Interviewer: The binder covers a helical surface of the flagellar protein FliJ from Hyphomicrobiales, where charged side chains mix with nonpolar ones. The target sequence is: MKKSDRKMRRIAAVQARLHRIAEWNLMECQAKETELGERQRRIIEGFNDDTRLSDLVAQTASRSLRAASVEQGVIAKAKERLAAHARDEARKLKQVLRKVHRAAGRAFRDEEKLILESEIEQSVIRSAGKI

The starting 84-residue minibinder is: MSDALREIASTLLSILDRTEEDAEPNAEELLSEVRRFMDEVREASGTASESERAVLKYLYPLAEDLEEALESIIKIKRMAASPD

Predicted starting complex, target first:
Amino acid sequence: MKKSDRKMRRIAAVQARLHRIAEWNLMECQAKETELGERQRRIIEGFNDDTRLSDLVAQTASRSLRAASVEQGVIAKAKERLAAHARDEARKLKQVLRKVHRAAGRAFRDEEKLILESEIEQSVIRSAGKI
Amino acid sequence: MSDALREIASTLLSILDRTEEDAEPNAEELLSEVRRFMDEVREASGTASESERAVLKYLYPLAEDLEEALESIIKIKRMAASPD
């Protein structure tokens, strides 16, 4: 295998790791979005269930929903940016893998040619009465 | 409700208001404050009356929710900032 092909395979490995990291970050962001939704439902359920709660507790729950709205905005912005980044990393990975695939195809054809040349040479030696 | 309980709730409300206004630039400071608040609530609950403990039992999960929100904001901002 040529040095350039080995280097290209190393570049592909790095790019694959970058792509996985980008996907992990997006998945983590989506997990936080799900957790936020569950948290909002719990706050709403608690707020609606207890008419005996003091005005202070009800006020605090209301403020907690507003803080959750801030978090929602942060998640939404981050999700768009992380999704765009993950798409860019996937595109780069695909491009590098195409280069690796073409290089592997060339190396395979080169090896087939060497094997064939060796077989022809052995056949010529046998025909001349040599082993 | 007791003056101590009103002060505890007022502290949480202050942190919540500041989160709504300035969470992104101040998330780490606010996280430290809510954690300190949670420690104070745990300490206060040890000497609280039954009625006071009932109120603290409701407020504490809201503080935990705020802690989680601030941790999420910090983590998500770091993830989003790193793609460059």

How does it sit?

Designer: Its first and third helices lie against the target. All structures and outcomes here are computed, not measured. Each round is compared with the parent sequence, the best binder so far.

Interviewer: If the binder carries p.Tyr58Leu, does binding suffer?

Designer: Yes, predicted binding suffers badly. Tyr58, on the third helix, rests against the target's Leu53 and Val57, and with leucine the binder has no reliable placement. The smaller side chain may cover that nonpolar patch poorly.

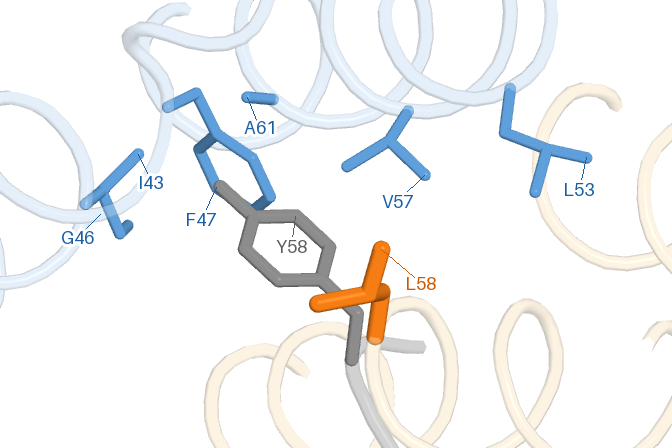
The p.Tyr58Leu site near the target's Leu53 and Val57, with the old side chain gray, the new one orange and target residues blue. The close-ups each come from a single predicted structure, whose polar contacts are dashed; some don't hold up in repeat predictions, and the text doesn't count them.

Interviewer: Is the variant with p.Leu62Pro and p.Ala69Leu preferred over the parent sequence?

Designer: No, the prediction strongly favors the parent. On the third helix, Leu62 sits against the target's Thr60 and Ala61, while Ala69 grazes its Arg39 and Glu71. The variant has no dependable docked position. Proline may disrupt the helix, but either mutation could be responsible.

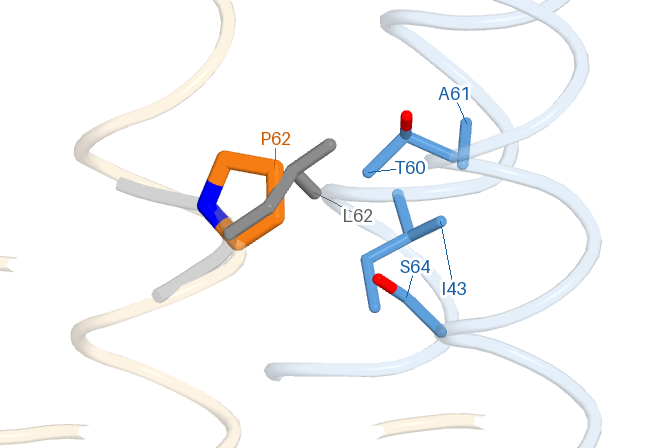
The p.Leu62Pro variant laid onto the parent's pose, near the target's Thr60 and Ala61.

Interviewer: Should I worry that p.Glu68Gly might wreck binding?

Designer: Yes, binding is predicted to worsen sharply. The binder's Glu68 lies near the target's like-charged Glu35 but forms a salt bridge with its Arg39. With glycine, the complex is uncertain. Losing that charge pair and loosening the helix could both contribute.

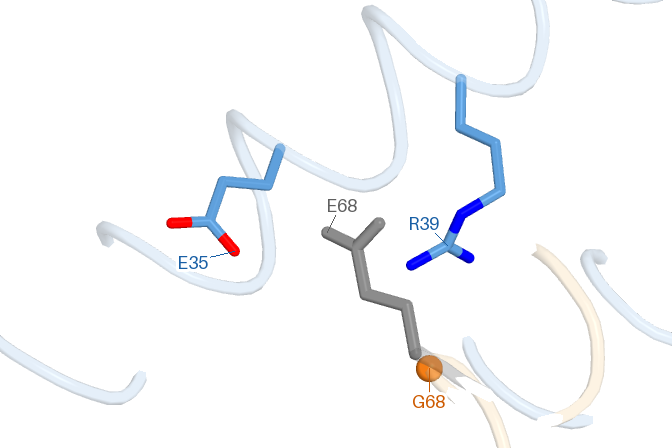
The p.Glu68Gly site with the target's Glu35 and Arg39.

Interviewer: Does p.Pro83Ile hurt the binder's grip?

Designer: No, the modelled grip improves greatly. Near the binder's C-terminus, proline touches the target's His85, and isoleucine reaches its Arg81 too. The added nonpolar contact seems to outweigh the binder's Ala80 leaving the target's Ala78. This becomes the parent sequence.

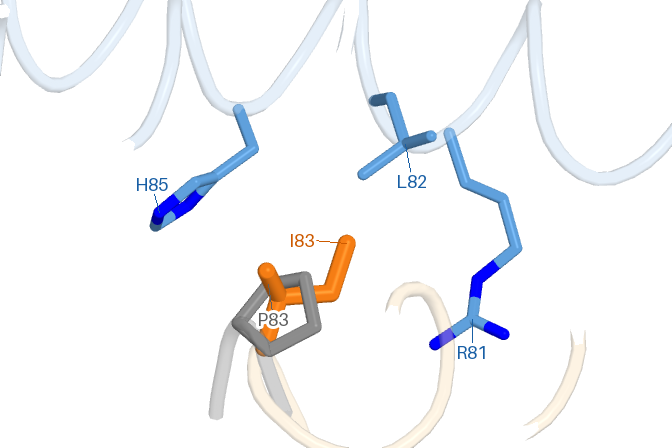
The p.Pro83Ile site with the target's Arg81, Leu82 and His85.

Interviewer: Tighter or looser after p.Asp17Trp with p.Glu20Ala?

Designer: Looser, by prediction. On the first helix, tryptophan lies against the target's Arg63 and Arg66 but gives up aspartate's salt bridge to Arg63. Alanine keeps glutamate's contact with the target's Arg66 and loses its Val70. Removing both acids beside arginines may be the cost.

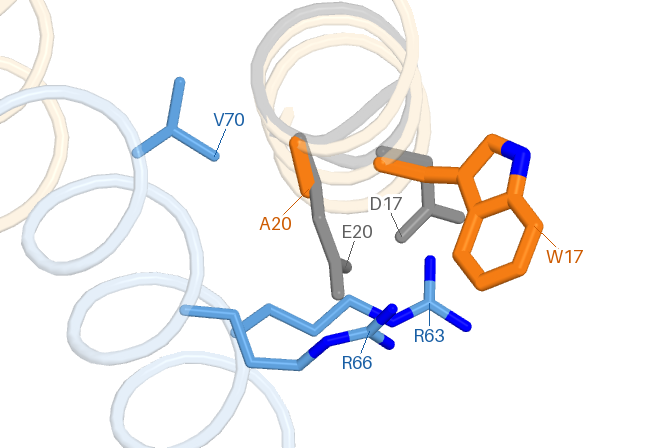
The p.Asp17Trp and p.Glu20Ala sites with the target's Arg63, Arg66 and Val70.

Interviewer: Does p.Asp17Ala tend to improve binding or spoil it?

Designer: It is predicted to do neither. Alanine only brushes the target's Arg63, but the binder's Glu20 takes over the salt bridge, which may compensate. The parent stays.

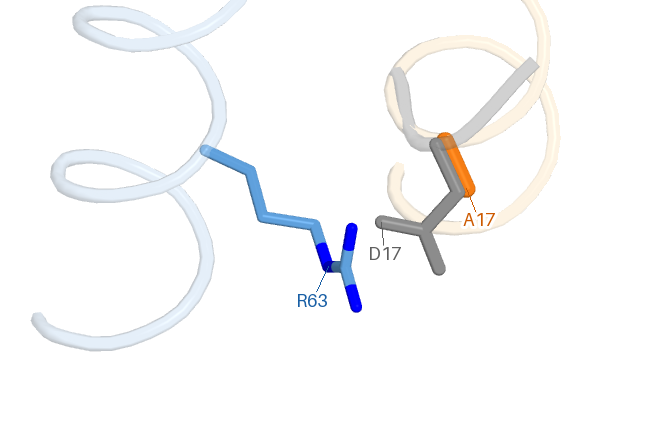
The p.Asp17Ala site with the target's Arg63.

Interviewer: With p.Ser72Tyr, does binding suffer?

Designer: Yes, severely in the prediction. The third helix's Ser72 hydrogen-bonds to the target's Glu71. Tyrosine drops that bond and leans on the target's Glu28, Lys32 and Ile75, while neighboring contacts rearrange. The ring is probably too bulky here.

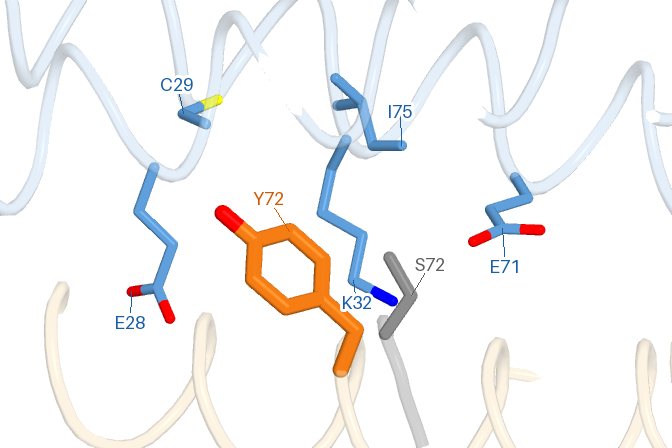
The p.Ser72Tyr site with the target's Glu28, Lys32, Glu71 and Ile75.

Interviewer: Is the variant with p.Glu20Ala and p.Asp84Ser preferred?

Designer: No, the parent is expected to bind better. Alanine again loses the target's Val70, and serine at the binder's tip gives up a salt bridge to the target's Arg81. The binder's Asp17 gains one with the target's Arg66, apparently not enough. Both variants containing p.Glu20Ala fare worse, though neither isolates it.

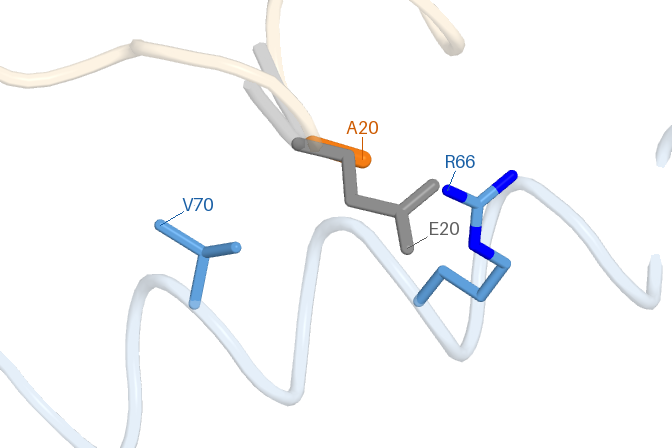
The p.Glu20Ala site with the target's Arg66 and Val70.

Interviewer: Should I be concerned about p.Glu24Asn with p.Ala80Met?

Designer: Yes, predicted binding falls steeply. In the binder's loop, asparagine loses glutamate's contact with the target's Val74. On the third helix, methionine touches the target's Ala78, Arg81 and Leu82, but alanine's backbone hydrogen bond to Arg81 disappears. Contacts shift elsewhere too, and neither mutation can be singled out.

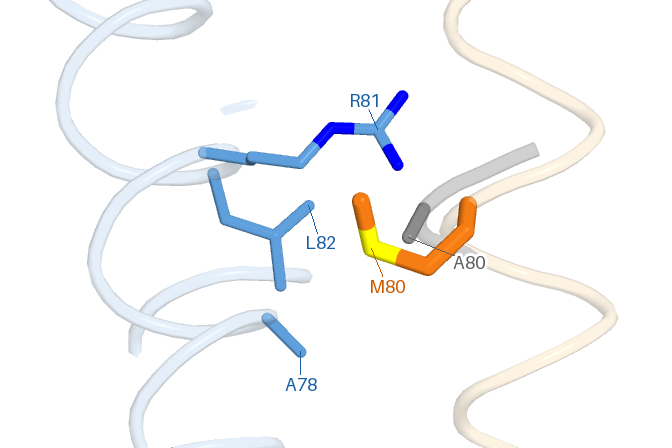
The p.Ala80Met site with the target's Ala78, Arg81 and Leu82.

Interviewer: Do p.Ala69Lys and p.Ile83Lys hurt the grip?

Designer: Yes, the computed grip is far weaker, with no trustworthy binding arrangement. Ala69 lies near the target's Arg39 and Glu71, and Ile83 against its Arg81 and His85. Either lysine could be repelled by a nearby arginine.

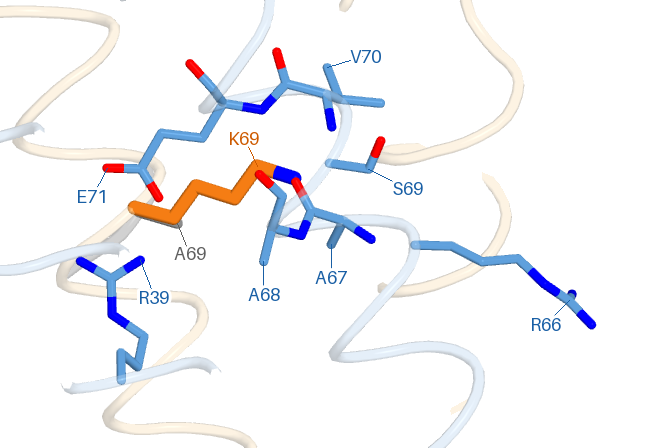
The p.Ala69Lys variant laid onto the parent's pose, near the target's Arg39 and Glu71.

Interviewer: Tighter or looser after p.Met79Lys?

Designer: Looser, the prediction says. Late in the third helix, methionine covers the target's Asn25, Glu28 and Cys29. Lysine gains a hydrogen bond to Asn25 and a salt bridge to Glu28, but loses Cys29. Those polar bonds may not repay the loss of nonpolar packing.

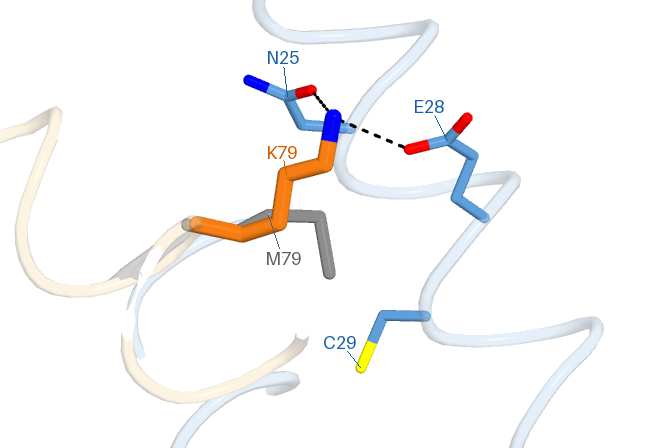
The p.Met79Lys site with the target's Asn25, Glu28 and Cys29.

Interviewer: Do p.Val55Lys and p.Ala69Thr improve binding or spoil it?

Designer: They improve predicted binding, and both enter the parent sequence. Valine skims the target's Val57, while lysine makes no lasting contact. Threonine hydrogen-bonds to the target's Arg39 and Glu71, which alanine only grazes, and the binder's Glu68 no longer sits near the target's Glu35. A hydroxyl suits that spot because it can both donate and accept hydrogen bonds, but the gain belongs to the pair of mutations.

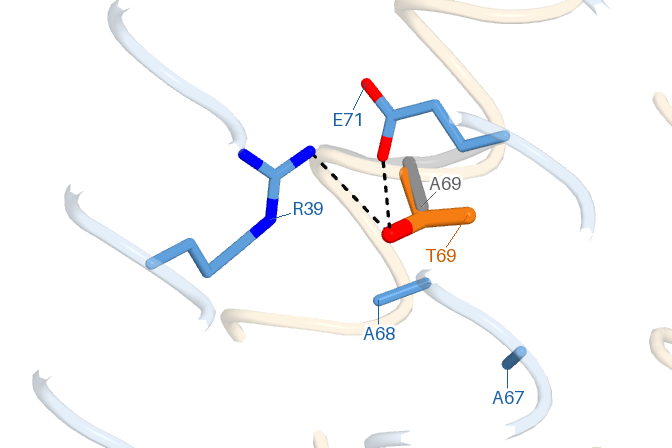
The p.Ala69Thr site with the target's Arg39 and Glu71.

Interviewer: If p.Leu66Phe and p.Met79Lys are combined, does binding suffer?

Designer: Yes, predicted binding drops heavily, and the binder's placement becomes uncertain. In the parent, Leu66 on the third helix just reaches the target's Ala67, and Met79 covers its Asn25, Glu28 and Cys29. The lysine alone hurts the earlier parent, and phenylalanine may add crowding.

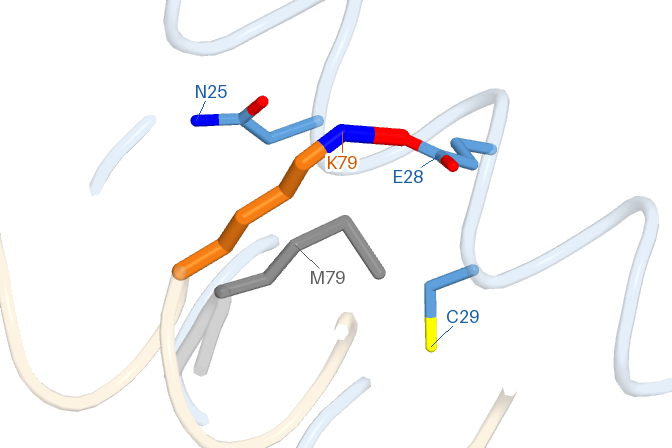
The p.Met79Lys site beside the target's Asn25, Glu28 and Cys29.

Interviewer: Is the variant with p.Arg6Thr and p.Leu13Glu preferred?

Designer: No, neither it nor the parent has a predicted edge. On the first helix, arginine has no stable target contact, and threonine just brushes the target's Leu56. Leucine lies against the target's Gln59, Thr60 and Arg63. Glutamate loses Gln59 but hydrogen-bonds to Thr60 and forms a salt bridge with Arg63, perhaps an even trade.

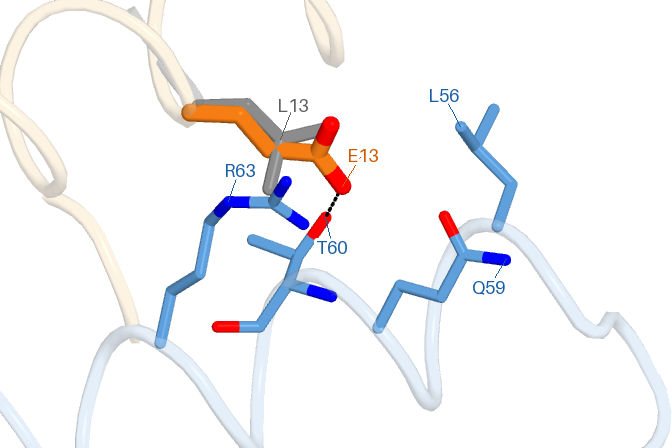
The p.Leu13Glu site with the target's Gln59, Thr60 and Arg63.

Interviewer: Should p.Ser72Thr worry me?

Designer: No, it seems to leave predicted binding alone. Threonine keeps serine's hydrogen bond to the target's Glu71 and adds contact with its Lys32 and Ile75, while the binder's Asp65 loses the target's Ile43. Unlike tyrosine, a small hydroxyl-bearing residue appears to fit. The parent stays.

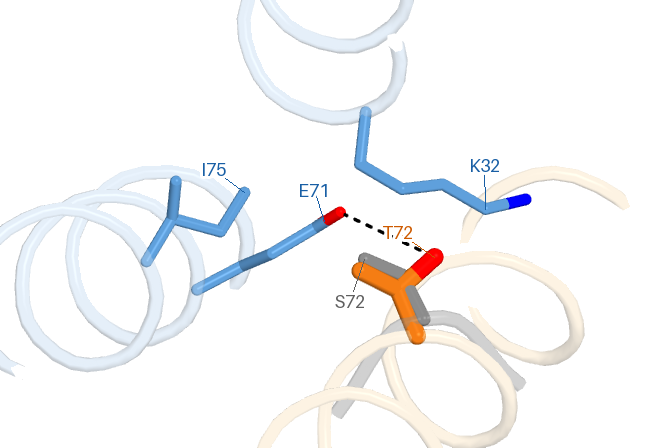
The p.Ser72Thr site with the target's Lys32, Glu71 and Ile75.

Interviewer: Does p.Leu66Ile hurt the grip?

Designer: Yes, it weakens modelled binding. Leucine's faint contact with the target's Ala67 becomes a faint one with its Ser64, and the binder's Leu16 gains the target's Thr60. These contacts don't explain the decline.

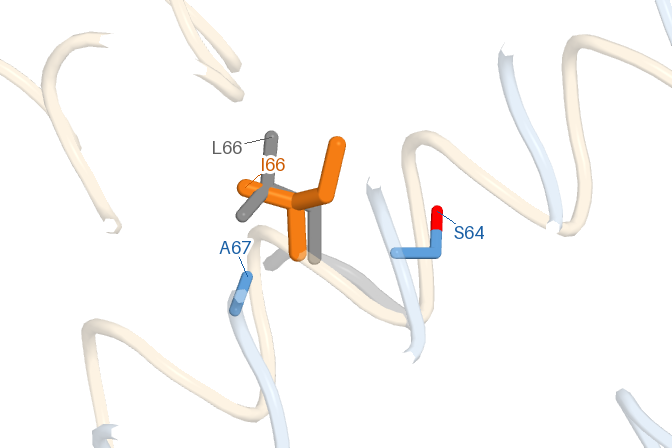
The p.Leu66Ile site with the target's Ser64 and Ala67.

Interviewer: Tighter or looser after p.Asp65Gln with p.Lys75Arg?

Designer: Neither, really, in the prediction. On the third helix, glutamine keeps the target's Ile43 but loses aspartate's contact with its Arg39 and salt bridge to its Arg42. Arginine preserves lysine's bridge to the target's Glu28. The binder's Thr69 loses its bond to the target's Arg39, but its Glu68 picks up the target's Arg42 and its Tyr58 bonds to the target's Asp50, possibly balancing things.

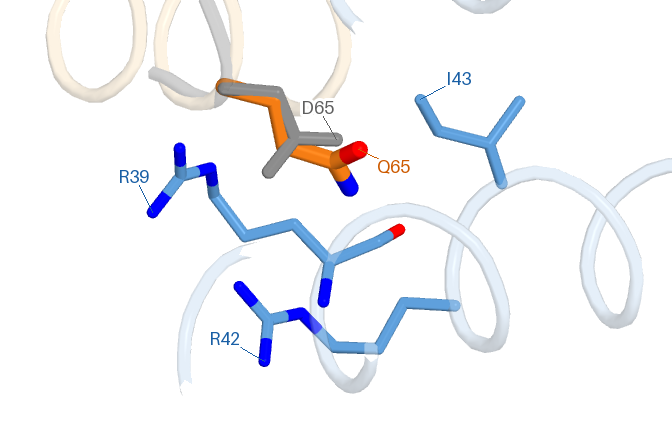
The p.Asp65Gln site with the target's Arg39, Arg42 and Ile43.

Interviewer: Does p.Ala54Lys tend to improve binding or spoil it?

Designer: Neither, as computed. At this third-helix position, neither residue makes lasting contact with the target, which probably explains the tolerance. The parent stays.

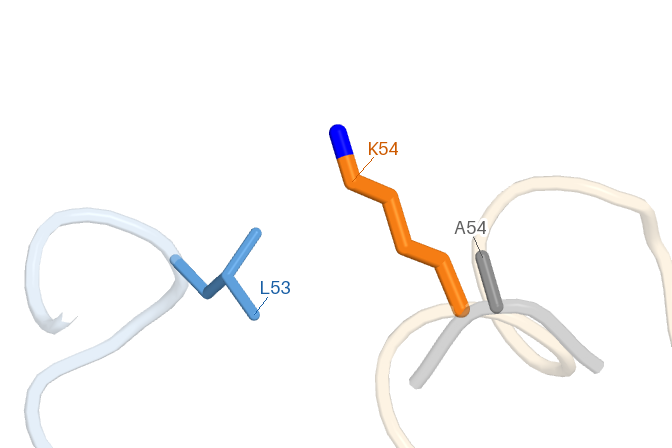
The p.Ala54Lys site with the target's Leu53.

Interviewer: Which design comes out best?

Designer: The one carrying p.Pro83Ile, p.Val55Lys and p.Ala69Thr. It is predicted to bind far better than the start, with a confidently modelled interface. Its sequence is: MSDALREIASTLLSILDRTEEDAEPNAEELLSEVRRFMDEVREASGTASESERAKLKYLYPLAEDLEETLESIIKIKRMAASID

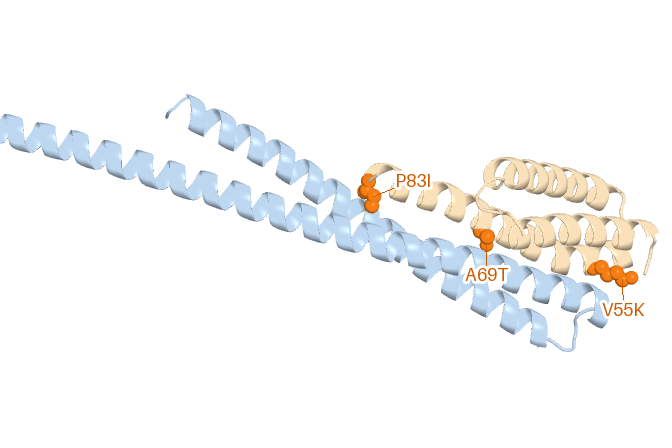
The final complex, with the target pale blue, the binder pale orange and side chains that differ from the start as orange spheres.

Interviewer: What does this target want from a binder?

Designer: The predictions favor large, mostly nonpolar side chains along the third helix: Tyr58 against the target's Val57, Met79 over its Cys29, and Ile83 against its Arg81 and His85, the clearest single gain. The binder's Leu62 and Ile76 also sit in the interface, though neither is tested alone, and leucine beats isoleucine at 66.

Between these, they favor the binder's Glu68 paired with the target's Arg39, and small hydroxyl-bearing residues facing its Glu71: serine or threonine at 72, and probably threonine at 69. On the first helix, it seems useful to keep an acid near the target's Arg63 and Arg66, although Asp17 itself is replaceable.

The predictions disfavor leucine at binder position 58, glycine at 68, tyrosine at 72 and lysine at 79. Proline at 62, methionine at 80 and lysine at 69 or 83 are suspect, but appear only in combinations. A new contact seems worth little if it displaces the packing or hydrogen bond already there.